# Tuning a minibinder against a molybdenum cofactor carrier

The starting design is a 70-residue minibinder with three helices. It rests mainly its second and third against a molybdenum cofactor carrier from Synechococcales.

Target sequence: MSTGIPLLVGAGPLPELRMREACTALADCWGLDLSHICEGESPLKLLSDSAAQQGLVRLSGDAARQRPEGGSWLDALADWRHPLLLLVAGEPDGSVAGSAAAYTALCHQLGAPLIGLVQIGAQWNRLQRRRDGLPWIGWIPAAGTPERELALNHLVQHLSQRTVTAAATGAATPRP

Starting binder: SEFERADRALAIMLKRYLEKGDEAGLQAYLSEQLGYFKEKAEESTDPEEKEQAEKILEKLKKVFTKEILN

Every structure here is a computed model, and every binding outcome is a prediction rather than a measurement.

Binder residues Tyr17, Glu23, Gln27 and Ile68 meet the target stretch from Gln123 to Arg126, while Ser31 and Leu34 touch target Glu147. Binder Lys61, Phe64 and Leu69 gather around target Leu150, in a largely hydrophobic patch that includes Trp139.

## 1. p.Asn70Tyr

Does p.Asn70Tyr weaken predicted binding? Yes, greatly. The binder's terminal Asn70 hydrogen-bonds to target His154 and, through its backbone, to Arg130. With tyrosine, the binder has no reliable placement, perhaps because the ring fits poorly where a small amide sat.

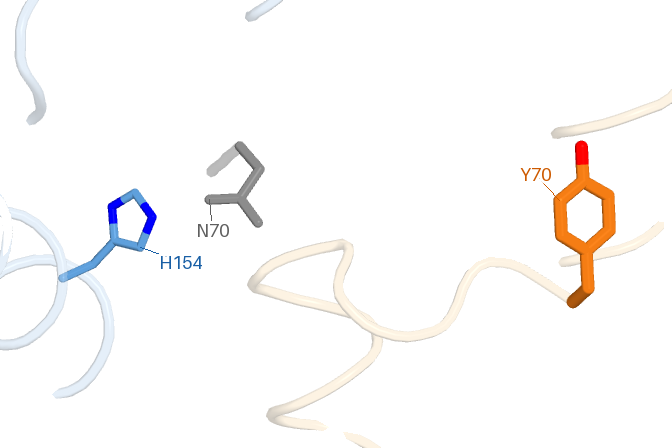
Here p.Asn70Tyr is overlaid on the earlier pose, with the old side chain gray, the new one orange and target His154 blue. Dashes in these pictures mark polar contacts in a single prediction; the text counts only contacts that most of the models share.

## 2. p.Glu23Lys/p.Lys61Glu/p.Leu69Asn

What would you expect from p.Glu23Lys/p.Lys61Glu/p.Leu69Asn? A steep decline in predicted binding, with no convincing pose. Binder Leu69 normally nestles against target Trp139, Leu150, Ala151 and His154, where polar asparagine seems a poor match. The charge reversals beside target Arg126 and Leu150 could also contribute.

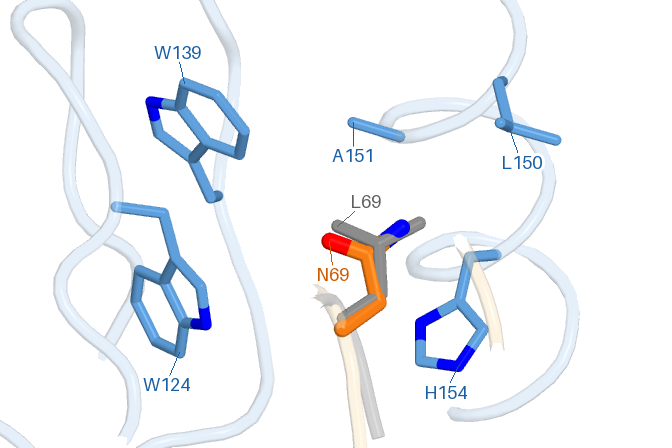
The p.Leu69Asn mutation is overlaid on the earlier pose among target Trp124, Trp139, Leu150, Ala151 and His154.

## 3. p.Leu69Thr

True or false: p.Leu69Thr boosts predicted affinity. False; it falls sharply, and the binder's position becomes uncertain. This mutant isolates binder position 69. Threonine is shorter and more polar than leucine, so it probably cannot fill the hydrophobic space between target Trp139 and Leu150.

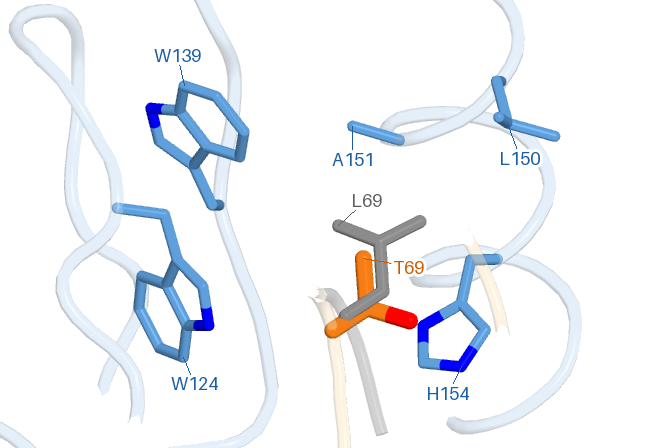
The p.Leu69Thr mutation is overlaid on the earlier pose near target Trp139, Leu150 and His154.

## 4. p.Gly35Gln

Does p.Gly35Gln make for a weaker binder? Yes, weaker by prediction. Gly35, in the binder's second helix, only grazes target Pro146. Glutamine may crowd that approach, though the mutant gives no dependable pose to confirm it.

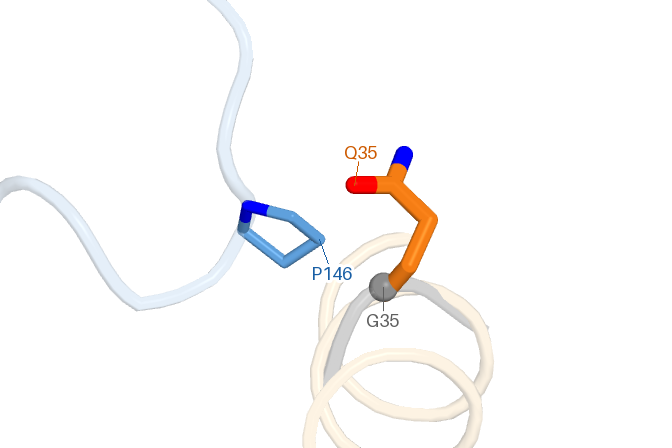
The p.Gly35Gln mutation appears beside target Pro146.

## 5. p.Gln27Ser/p.Lys61Trp

If you tried p.Gln27Ser/p.Lys61Trp, what would you anticipate? A decline in computed binding. Binder Gln27 lies against target Gln123 and hydrogen-bonds to the Trp124 backbone, while binder Lys61 leans on target Leu150. The mutant's placement is unresolved; serine may be too short, tryptophan too bulky, or both.

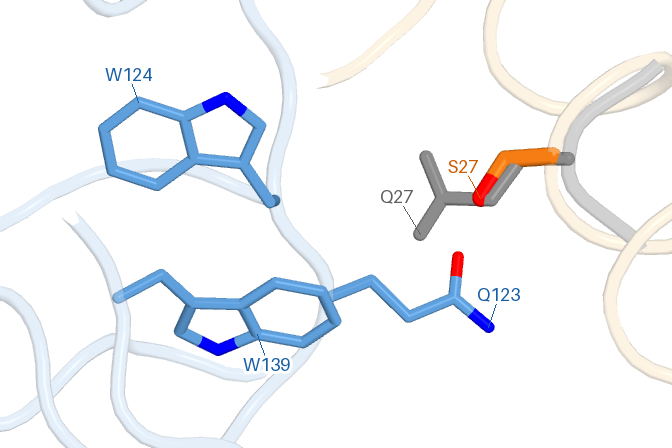
The p.Gln27Ser mutation is shown with target Gln123, Trp124 and Trp139.

## 6. p.Lys38Arg

True or false: p.Lys38Arg raises modelled affinity. False; it stays about level. Binder Lys38 brushes target Pro146 and Glu149, and arginine adds a hydrogen bond to the Pro146 backbone. At the interface's edge, such a bond may merely replace one with water. The starting design stays.

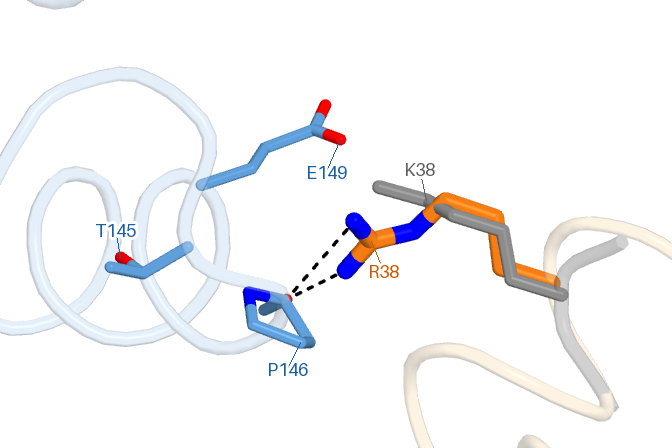
The p.Lys38Arg mutation appears with target Thr145, Pro146 and Glu149.

## 7. p.Leu34Gly/p.Glu67Asp

Is p.Leu34Gly/p.Glu67Asp predicted to weaken binding? Yes, severely, leaving no trustworthy pose. Glycine removes the side chain resting on target Glu147 and may loosen the binder's second helix. Binder Glu67 only skims target Arg126, but its replacement could matter too.

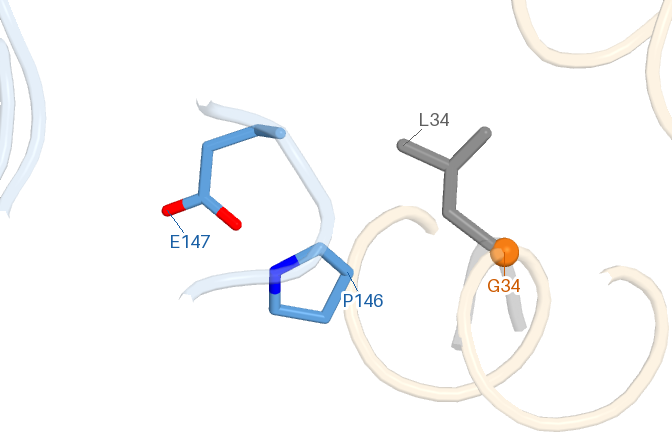
The p.Leu34Gly mutation is overlaid on the earlier pose beside target Pro146 and Glu147.

## 8. p.Ala24Leu/p.Lys62Ile

What would you anticipate from p.Ala24Leu/p.Lys62Ile? An improvement in predicted binding. Binder Ala24 had no lasting target contact, whereas leucine reaches target Gln123 and Asn125. Nearby, binder Glu23 gains a salt bridge to target Arg126. Position 62 makes no steady contact either way, so the added packing is the likelier cause, though neither mutation is tested alone. Both carry forward.

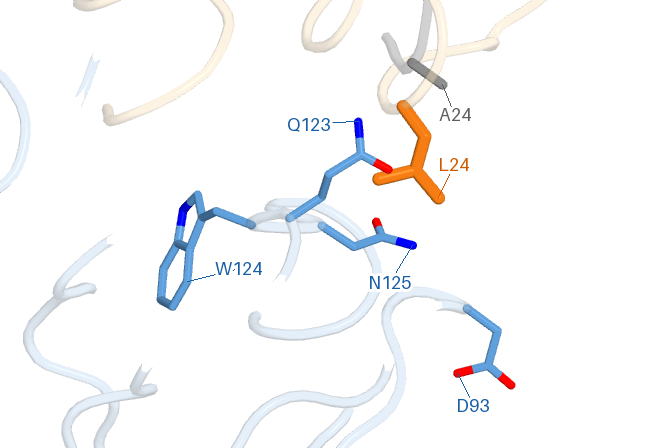
The p.Ala24Leu mutation is shown with target Asp93, Gln123, Trp124 and Asn125.

## 9. p.Arg16Lys

True or false: p.Arg16Lys lifts predicted affinity above the best design so far. True, it goes up. Neither residue at this spot in the binder's first helix touches the target consistently, so the contacts do not explain the gain. Lys16 is kept.

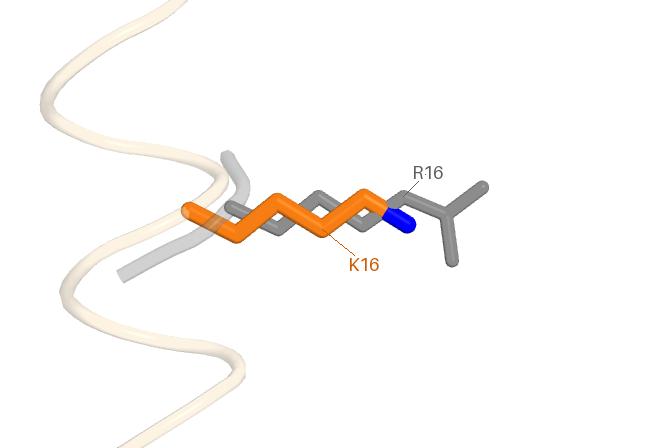
The p.Arg16Lys mutation has no target residue close enough to draw.

## 10. p.Glu23Thr/p.Glu67Asp

Does p.Glu23Thr/p.Glu67Asp weaken modelled binding? Yes, by a wide margin. Binder Glu23 now hydrogen-bonds to the backbone of target Arg126 and Leu127 alongside its salt bridge, and binder Glu67's backbone bonds to Arg126. The mutant has no clear placement. Both replacements are shorter and less suited to helices, which may unsettle this corner.

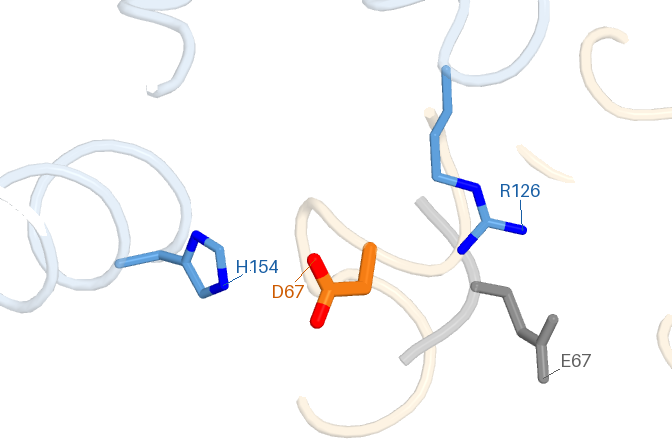
The p.Glu67Asp mutation is overlaid on the earlier pose with target Arg126 and His154.

## 11. p.Leu24Arg/p.Leu34Val

How would you expect p.Leu24Arg/p.Leu34Val to fare? Predicted binding declines heavily, and no reliable pose emerges. Arginine brings charge where binder Leu24 packed against target Gln123 and Asn125, while valine shortens the reach toward target Glu147. Either could be responsible.

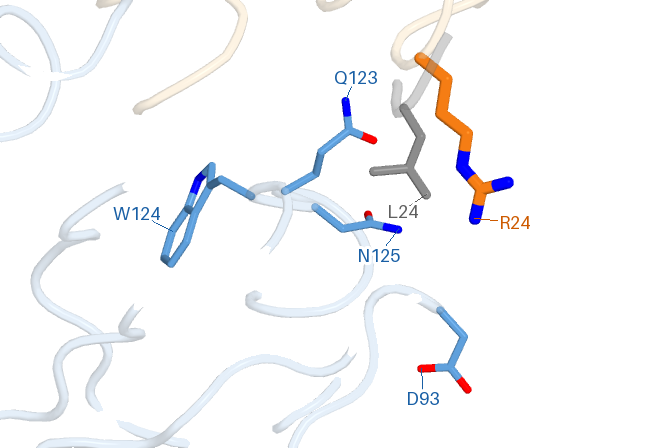
The p.Leu24Arg mutation appears with target Asp93, Gln123, Trp124 and Asn125.

## 12. p.Lys66Leu/p.Ile68Val/p.Leu69Tyr

True or false: p.Lys66Leu/p.Ile68Val/p.Leu69Tyr boosts computed affinity. False; it drops steeply. Binder Lys66 and Ile68 bond through their backbones to target Arg126 and Trp124, respectively. Tyrosine may overfill the space Leu69 occupied, but simultaneous mutations and an uncertain pose leave the cause open.

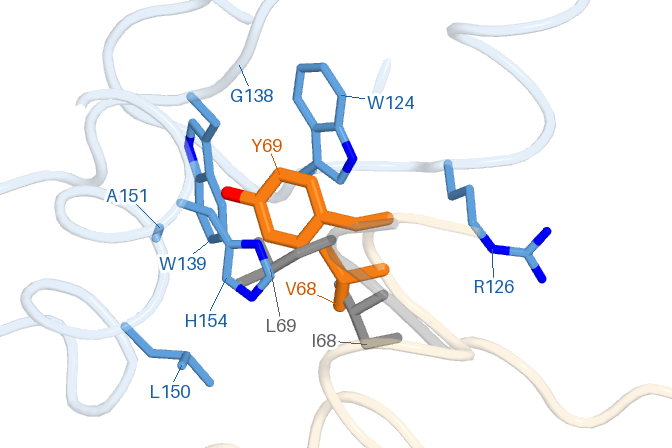
The p.Ile68Val/p.Leu69Tyr mutations are shown with target Trp124, Arg126, Trp139, Leu150 and His154.

## 13. p.Glu23Asp/p.Gln27Lys/p.Lys61Arg

Does p.Glu23Asp/p.Gln27Lys/p.Lys61Arg weaken predicted binding? Yes, greatly, with no settled placement. Aspartate may fall short of the target backbone that Glu23 reached, and lysine lacks the amide Gln27 offered target Trp124. Arginine's effect beside target Leu150 cannot be separated out.

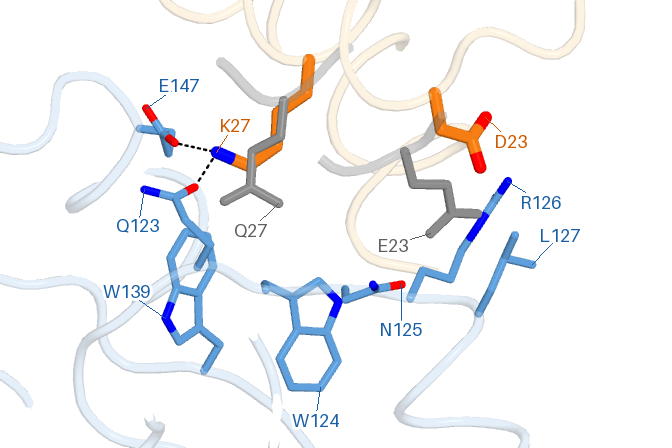
The p.Glu23Asp/p.Gln27Lys mutations appear with target Gln123 through Leu127, Trp139 and Glu147.

## 14. p.Glu23Tyr/p.Ile56Met/p.Glu67Tyr

If you tried p.Glu23Tyr/p.Ile56Met/p.Glu67Tyr, what would you expect? An improvement in modelled binding. Binder Tyr23 trades glutamate's hydrogen bonds and salt bridge for packing against target Arg126 and Leu127, plausibly because a broad ring suits both side chains. Binder Tyr67 keeps the backbone bond to Arg126, position 56 still makes no steady contact, and Gln27 gains packing against target Trp139. No single mutation can take the credit, and all three carry forward.

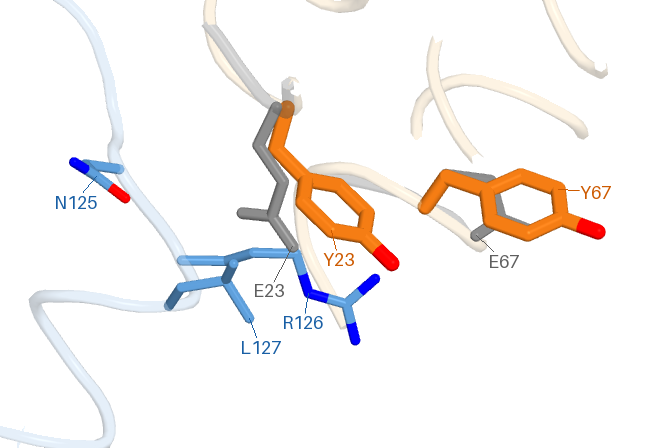
The p.Glu23Tyr/p.Glu67Tyr mutations are shown with target Asn125, Arg126 and Leu127.

## 15. p.Ser31Gly/p.Asn70Glu

True or false: p.Ser31Gly/p.Asn70Glu increases predicted affinity. False; it falls far below the best design so far. Binder Gly31 loses serine's hydrogen bond to target Glu147. Binder Glu70 retains its backbone bonds to target Arg126 and Arg130 but loses the bond to His154. Either loss may matter, as may glycine's flexibility.

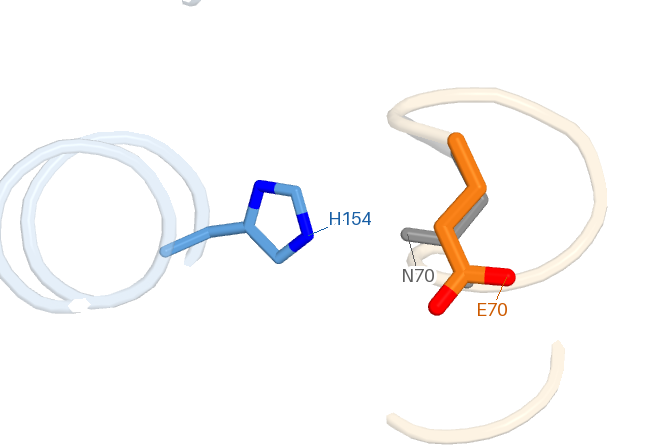
The p.Asn70Glu mutation appears beside target His154.

## 16. p.Gln27Arg/p.Phe64Tyr/p.Ile68Phe

Does p.Gln27Arg/p.Phe64Tyr/p.Ile68Phe weaken computed binding? Yes, sharply. Binder Arg27 and Tyr64 gain hydrogen bonds to target Gln123 and Glu147, respectively, and Phe68 keeps its backbone bond to Trp124. Yet positions 27 and 64 both stop packing against target Trp139. Binder Tyr23 also loses its packing with target Leu127, as does Leu24 with Gln123 and Asn125. The new bonds apparently cannot repay the poorer fit.

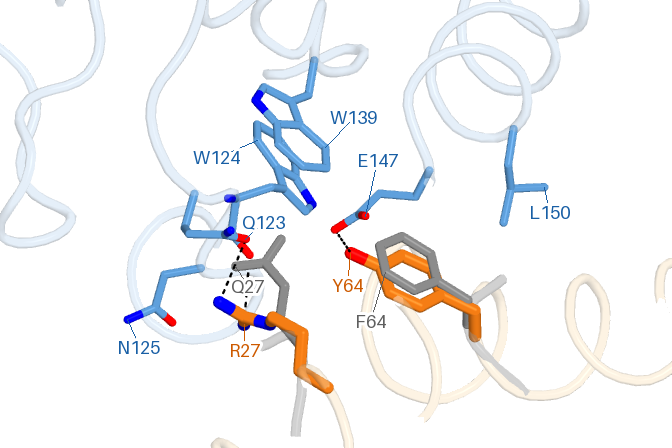
The p.Gln27Arg/p.Phe64Tyr mutations are shown with target Gln123, Trp124, Trp139, Glu147 and Leu150.

## What the target wants

The best design is mutant 14, predicted to bind far better than the start, with a confidently modelled interface. It carries p.Arg16Lys/p.Glu23Tyr/p.Ala24Leu/p.Ile56Met/p.Lys62Ile/p.Glu67Tyr.

Final binder: SEFERADRALAIMLKKYLEKGDYLGLQAYLSEQLGYFKEKAEESTDPEEKEQAEKMLEKLKIVFTKYILN

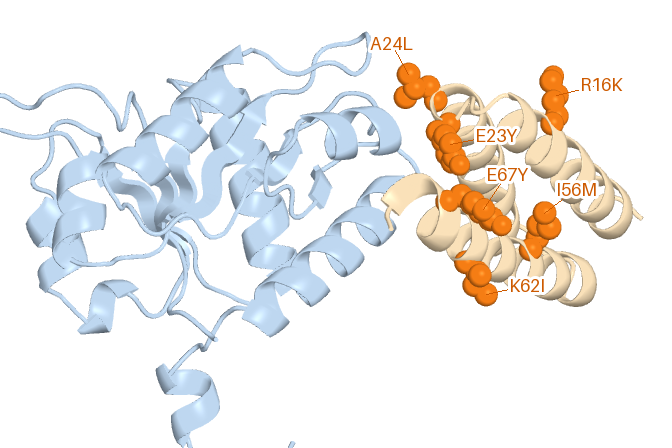
The final complex shows the target in pale blue, the binder in pale orange and the changed side chains as orange spheres.

The predictions favor a hydrophobic anchor, binder Leu69 and Phe64, against target Trp139 and Leu150. They also favor broad packing along target Gln123 to Leu127, supplied by an aromatic ring at binder position 23 and leucine at 24. Around these, the best design keeps Leu34 and Lys61 for packing, neutral hydrogen-bonding side chains at Gln27, Ser31 and Asn70, and backbone bonds from positions 67, 68 and 70.

Single mutations argue against threonine at binder position 69, tyrosine at 70 and glutamine at 35. Combined mutations suggest, less firmly, avoiding new glycines in the second helix, shortened interface side chains, and hydrogen bonds bought at the expense of packing.